The starting design was a 92-residue minibinder that lay with its second and third helices against a largely helical face of an anti-sigma factor antagonist from Nocardioides. All structures described here were predictions, and every effect on binding was computed from them rather than measured.

Target sequence: MSVDAEQGSASEPQFAVTVDDRGDVAVVQMSGELDVYTAPALRETLTEQISGSANRVVVDLTGLSFMDSTGLGVLLGTRKAAVAVSKSLAVVSVEGPVMRLISITGLEHVLQVFATVDEAVKPD

Starting binder sequence: SKEERKKRREAIKKRIEALINSIKEFLEKNKNKNSEEIKEIKRLAQFLLDFLKYILIEDVEEGEDDEELDEEIEIIVDHMEKLLKELIELVQ

The two are predicted to dock like this:
């Protein structure tokens, strides 16, 4: 097998989640479409971070091209899980379709929403 | 009290069920209205319907004793009730 040949050939990932572990804060970043098919992967990653050493989890939605109601449900459920273990959840979202869904559903009154990761990792 | 929390949760559940039914009614009443504006309103209404169904399942499955959760759901439900009223008025 050459270097990392399998990833370079034909497949095109539609949804990806990465974690930037900053010790007390974990920044979870994603790209692609968040829907009923991809939400389980996000939920698994967020559950891992809530169970880990970080006291604050930052969910960066700025790389999403699409989010449906299942994605919003995962965000709300993750917040509930974080609060249950005395941790916090912050969401990063910029102007656009995803932020409009957060606003129109009223979740901005329940979730901590920030415009940048830098803002989201600081407060408390 | 325990009885007051149970009544609060049942009231929240009934409000969510009423919202779900109202949105279904709205979509059915306007199924043949297809202007650009009304199409967008119907897409939003369908999104809200799916989200409310998700919330209803979570409440039923959790067997809630958590007063903070009830307060958060009430905030969302209050918002949804006002939003639905506005959507209905926009289409009239």
């Amino acid at each position: 097998m050459s270097v990392d040949a399998e990833q370079g050939s034909a497949s095109e990932p539609q949804f990806a989640v990465t974690v930037d572990d900053r010790g007390d804060v974990a920044v979870v970043q994603m790209s692609g479409e968040l829907d009923v098919y991809t939400a389980p992967a996000l939920r698994e990653t967020l559950t891992e971070q809530i169970s880990g050493s970080a006291n604050r989890v930052v969910v960066d939605l700025t790389g999403l091209s699409f989010m449906d109601s299942t994605g919003l449900g995962v965000l709300l459920g993750t917040r509930k899980a974080a609060v249950a273990v005395s941790k916090s959840l912050a969401v990063v979202s910029v102007e656009g379709p995803v932020m409009r869904l957060i606003s129109i559903t009223g979740l901005e009154h329940v979730l901590q929403v920030f415009a940048t990761v830098d803002e989201a990792v600081k407060p408390d | 009290s325990k009885e007051e929390r149970k009544k609060r949760r049942e009231a929240i559940k009934k409000r969510i069920e009423a919202l779900i039914n109202s949105i279904k009614e709205f979509l059915e009443k306007n199924k043949n209205k297809n202007s650009e504006e009304i199409k967008e309103i119907k897409r939003l209404a369908q999104f809200l319907l799916d989200f409310l169904k998700y919330i209803l399942i979570e409440d039923v499955e959790e067997g809630e004793d958590d007063e903070e959760l009830d307060e958060e759901i009430e905030i969302i439900v209050d918002h949804m009730e006002k939003l639905l009223k506005e959507l209905i008025e926009l289409v009239q």

From helix 2, binder F47 and F51 met a nonpolar patch around target L72, L101 and L107, flanked by binder L44 and Y54. From helix 3, binder I76, H79, M80 and L83 covered target L76, V110 and the stretch from I104 to L107. Binder E62 and E72 formed salt bridges with target K80 and R79, respectively. Each mutant was made from, and compared with, the best design so far, called the reference.

The binder mutation E72D was computed to be favorable, and this mutant became the reference. Like the glutamate, the aspartate paired with target R79 and touched V110, but it also rested against the arginine. Being one methylene shorter, it may have held the same charge in a closer, less mobile arrangement.

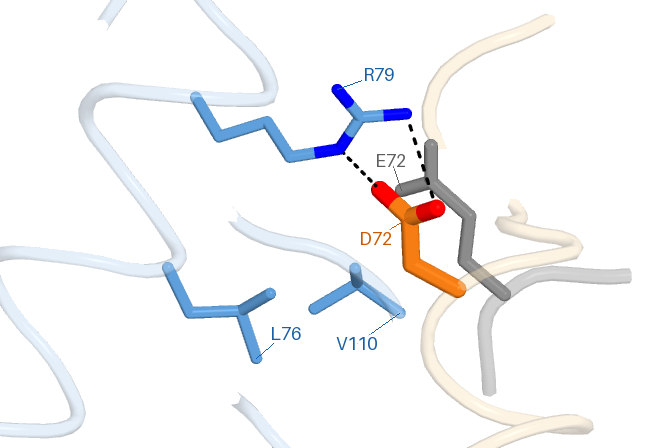
E72D beside target L76, R79 and V110, with the old side chain gray, the new one orange and target residues blue. Dashes in these pictures mark polar contacts in a single prediction; the text counts only contacts that most of the models share.

F47G, in helix 2, was expected to reduce affinity and was discarded. The phenyl ring had lain against target D68, S69, L72, L101 and T105, whereas glycine only grazed S69. Binder I76 also lost touch with target L107. Removing the whole side chain probably left a hollow, and glycine is a poor helix former besides.

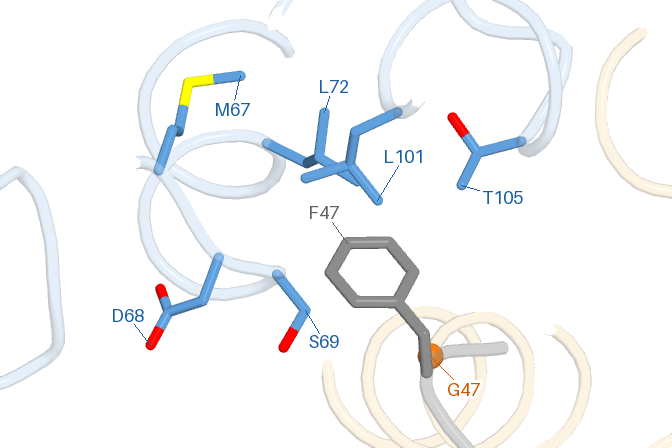
F47G with target M67, D68, S69, L72, L101 and T105.

H79N, in helix 3, left predicted binding about the same and was not kept. Histidine had hydrogen-bonded to the backbone of target I104 while leaning on I104, T105 and G106. Asparagine bonded to the backbone of both I104 and T105 and stayed against T105 and G106, so an amide apparently could do the imidazole's job.

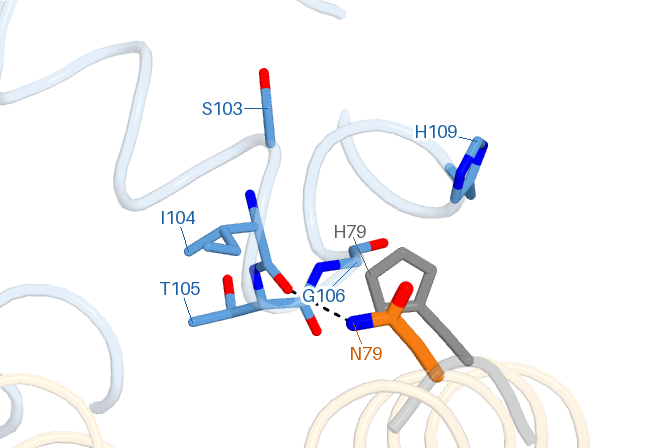
H79N with target S103, I104, T105, G106 and H109.

With H79T, the predicted effect was again neutral, and histidine stayed. Threonine still touched target T105 and G106 but made no backbone hydrogen bond, and binder F47 lost its contact with T105. That hydrogen bond therefore seemed to add little, perhaps because water could satisfy the backbone equally well.

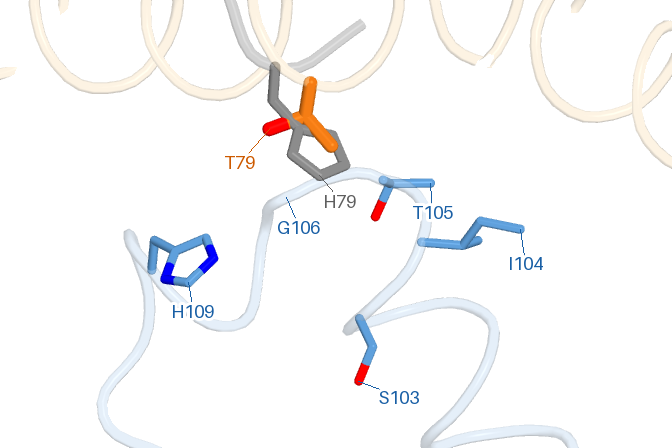
H79T with target S103, I104, T105, G106 and H109.

L69Y made the modelled interaction stronger and was carried forward alongside D72. In the reference, this leucine near the start of helix 3 had no persistent contact with the target. Tyrosine reached target L76 and K80, and binder F51 gained a contact with L76 too. An aromatic ring suits a leucine and the aliphatic stem of a lysine, and the added reach likely covered surface that had been left open.

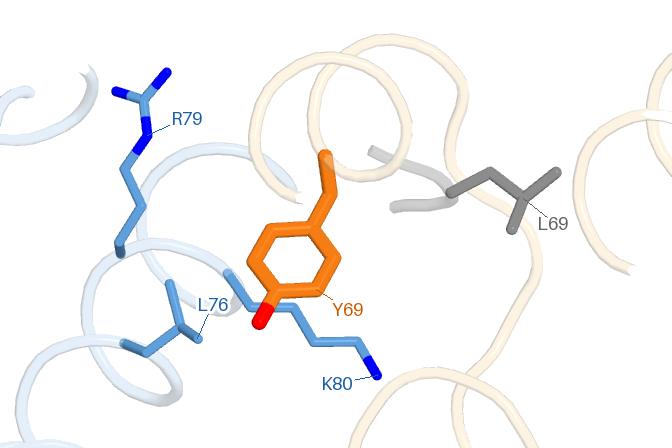
L69Y with target L76, R79 and K80, the old binder superimposed on the new pose.

The Y69W mutant was about as likely to bind as the reference, by the model, so tyrosine was retained. Tryptophan met the same target residues, L76 and K80, while binder D72 picked up a contact with the side of target R79. Either aromatic seemed able to span the gap, with no evident need for the tyrosine hydroxyl.

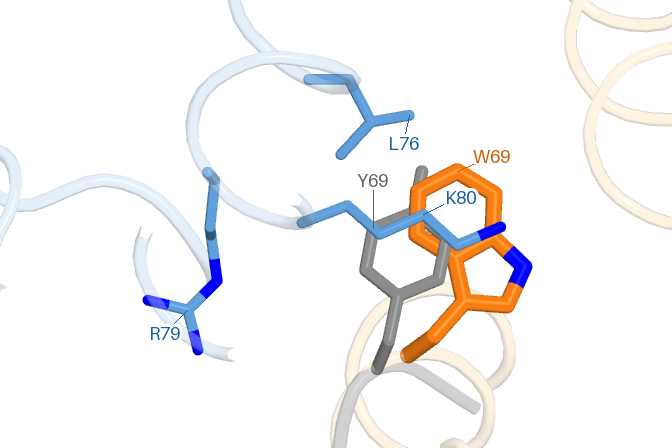
Y69W with target L76, R79 and K80.

D50S, in helix 2, was computed to be neutral and was dropped. Aspartate and serine alike only brushed target S69, which suggested that the negative charge contributed little here.

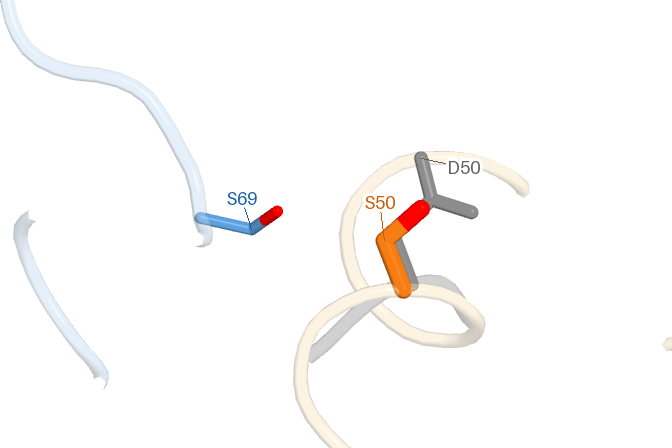
D50S beside target S69.

Y54W was not expected to alter affinity appreciably, and it was set aside. Tyrosine had rested on target G73 and hydrogen-bonded to its backbone. Tryptophan gave up the bond but stayed over G73 and extended to L76. A glycine leaves a flat spot on a helix that either ring can cover, and the added nonpolar contact may have offset the polar loss.

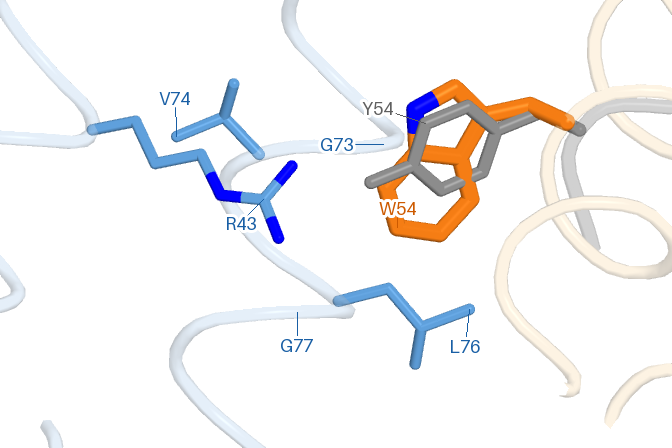
Y54W with target R43, G73, V74, L76 and G77.

For E58D, the modelled interaction held steady and the reference stood. Both acids, at the end of helix 2, had only a glancing contact with target K80. Neither formed a salt bridge, so there was presumably little for a change of length to improve.

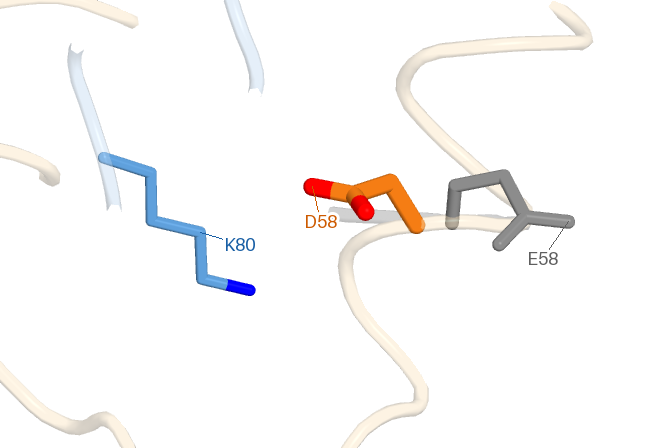
E58D beside target K80.

E68K had no clear predicted effect and was not adopted. The glutamate, in helix 3, had formed a salt bridge with target R79 and touched V83. Lysine kept the V83 contact but brought a positive charge near the arginine, and binder F51 slipped away from target L76. The contacts did not explain this tolerance, although an exposed lysine is flexible and binder D72 still offered the arginine a negative partner.

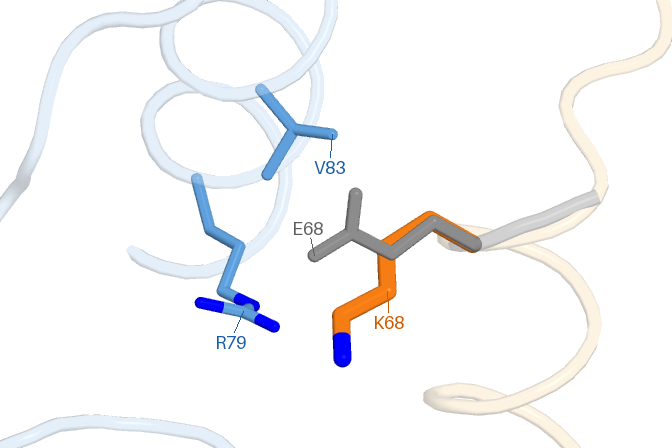
E68K with target R79 and V83.

The predicted effect of F47Y was negative, and phenylalanine remained. Tyrosine preserved the ring's contacts with target D68, S69, L72, L101 and T105 and added hydrogen bonds to the backbone of D68 and S69. Binder L48 also reached target T105. These gains did not account for the result. Possibly the hydroxyl crowded the site, or cost more to strip of water than its bonds repaid.

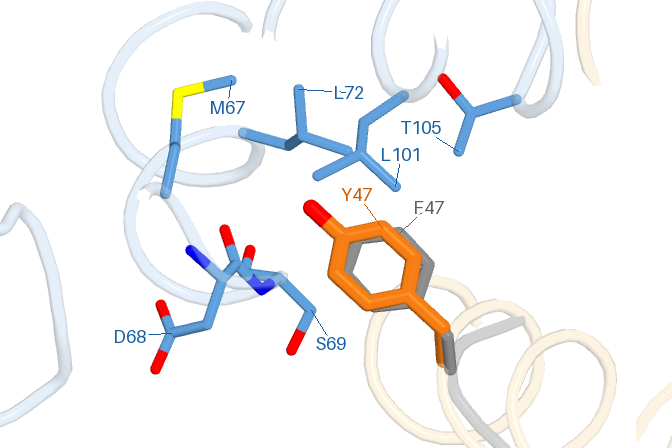
F47Y with target M67, D68, S69, L72, L101 and T105.

F47N was computed to be roughly neutral and was not retained. Of the ring's partners, asparagine kept only target L101. Elsewhere, binder L48, D72 and H79 gained contacts with target T105, R79 and H109, respectively, while binder E68 lost its salt bridge to target R79 and binder I76 left target L107. This resettling may have compensated for the missing ring. Since glycine and tyrosine had both fared worse, no simple rule of size or polarity described the position.

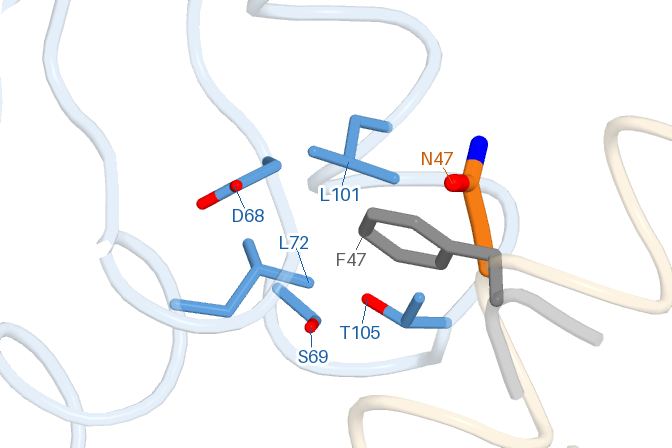
F47N with target D68, S69, L72, L101 and T105.

F51E, one turn along helix 2, was expected to reduce affinity sharply and was rejected. Phenylalanine had nestled among target L72, L76, T105 and L107, whereas glutamate merely skimmed S69, L72, G73 and L107. The mutation probably carried a double cost, removing central hydrophobic packing and placing a carboxylate in nonpolar surroundings with no countercharge.

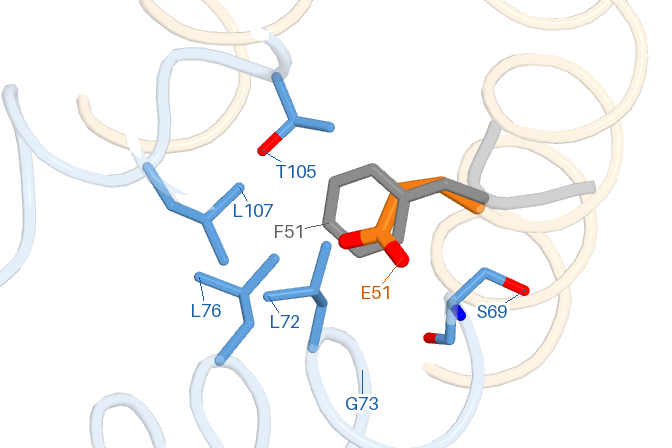
F51E with target S69, L72, G73, L76, T105 and L107.

The L87Y mutant was more likely to bind, by the model, and became the reference, now carrying L69Y/E72D/L87Y. The leucine, late in helix 3, had made no lasting target contact, and tyrosine only just reached target I104. More happened elsewhere: binder L48 settled against target I104 and T105, and binder Y54 against target T70, while binder F51 and I75 lost contact with target L76 and H109, respectively. The benefit may thus have been indirect, with the larger ring adjusting how the helices sat.

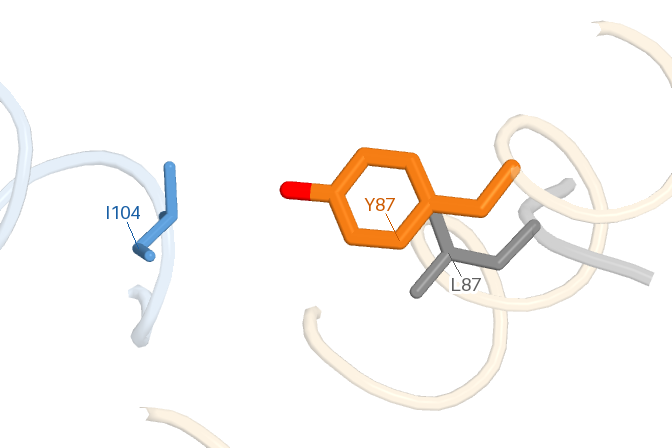
L87Y beside target I104.

H79K left the expected affinity essentially unchanged and went no further. In this reference, histidine hydrogen-bonded to the backbone of target S103 and I104. Lysine lost those bonds but lay along I104, T105 and G106, while binder I76 lost target V110. Together with asparagine and threonine, it suggested that covering T105 and G106 was compatible with quite different polar side chains.

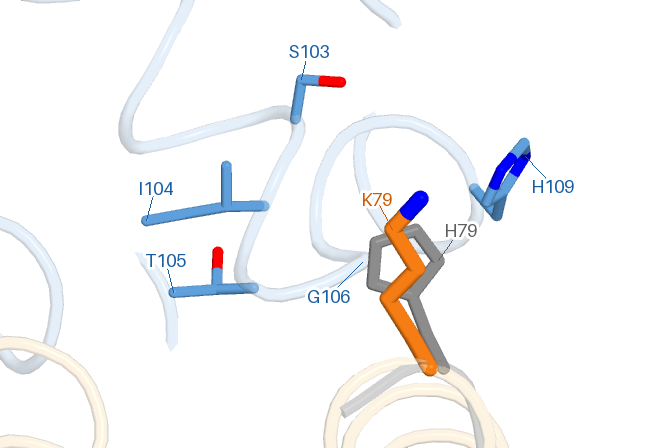
H79K with target S103, I104, T105, G106 and H109.

Y54W, made this time in the Y87 background, was again computed to be neutral, and tyrosine stayed. Here the tyrosine hydrogen-bonded to target R43 and touched T70 and G73, while tryptophan kept only G73. Coverage of that glycine was the common feature in both backgrounds, so the other contacts appeared dispensable.

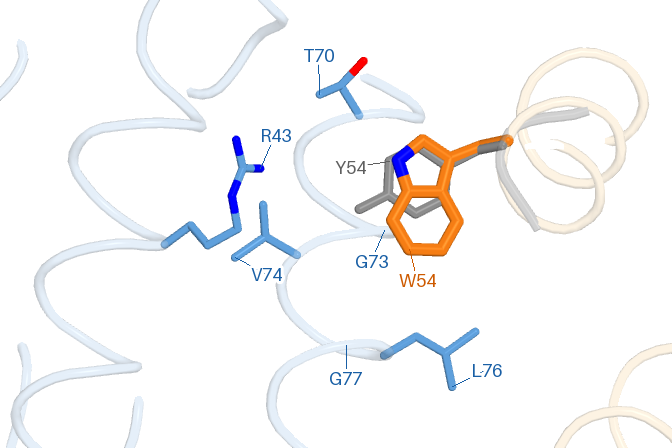
Y54W with target R43, T70, G73, V74, L76 and G77.

With I76A, the modelled interaction became neither clearly stronger nor weaker, and isoleucine was kept. It had fitted against target L76, L107 and V110, whereas alanine made only faint contact with T105 and L107. Binder H79 also lost its hydrogen bond to the backbone of target I104. The contacts did not explain why so much could be given up, though alanine's high helix propensity might have helped.

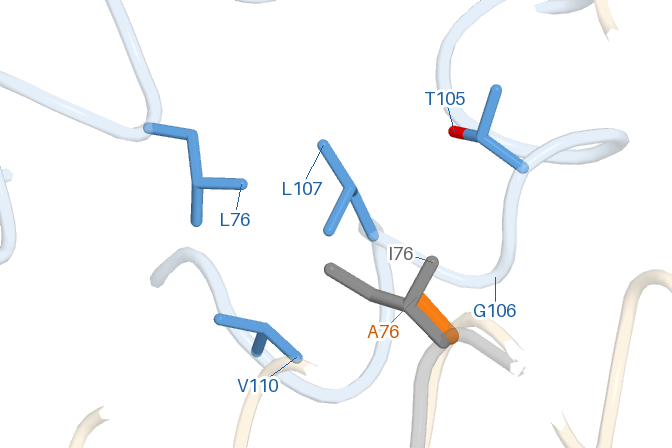
I76A with target L76, T105, G106, L107 and V110.

The predicted effect of D50N was negligible, and the reference was unchanged. The amide grazed target S69 just as the acid had. As with serine, this fitted a peripheral position where charge mattered little.

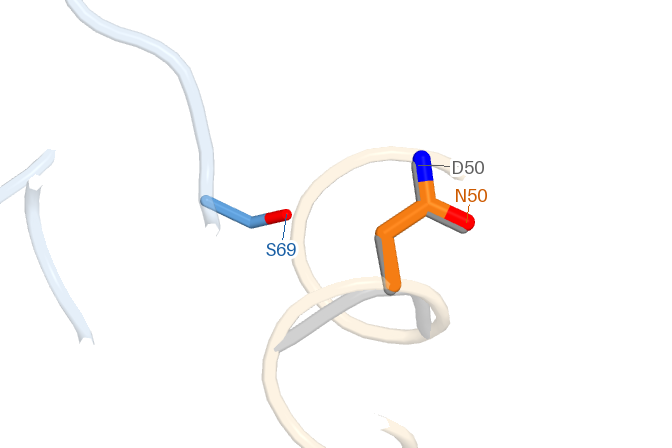
D50N beside target S69.

The best design overall was L69Y/E72D/L87Y. It was computed to be far more favorable than the starting design, and its interface was predicted with confidence.

Final binder sequence: SKEERKKRREAIKKRIEALINSIKEFLEKNKNKNSEEIKEIKRLAQFLLDFLKYILIEDVEEGEDDEEYDEDIEIIVDHMEKLLKEYIELVQ

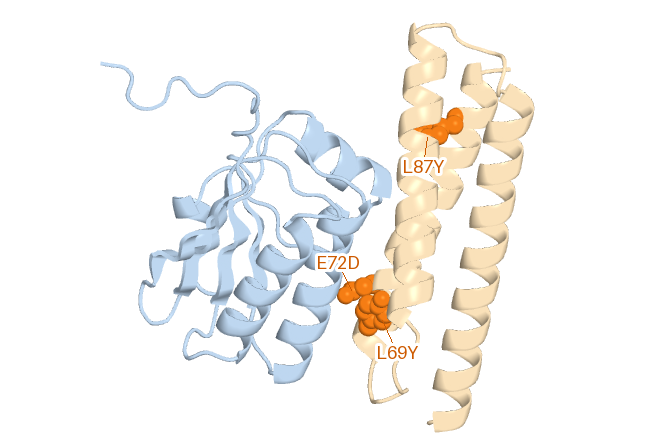
The final complex, with the target pale blue, the binder pale orange and the side chains that differ from the start shown as orange spheres.

For this target, the predictions favored a hydrophobic center, with phenylalanine at binder position 51 against target L72, T105 and L107. No replacement bettered the neighboring binder F47, although asparagine matched it. Around that center, they favored an aromatic ring at binder position 69 to reach target L76 and K80, aspartate over glutamate at binder position 72 beside target R79, and tyrosine over leucine at binder position 87 near target I104. Either tyrosine or tryptophan served at binder position 54 over target G73, while binder positions 50, 58, 68, 76 and 79 tolerated the changes tried. The modelled outcomes argued against glycine or tyrosine at binder position 47 and, most strongly, against an acidic side chain at binder position 51.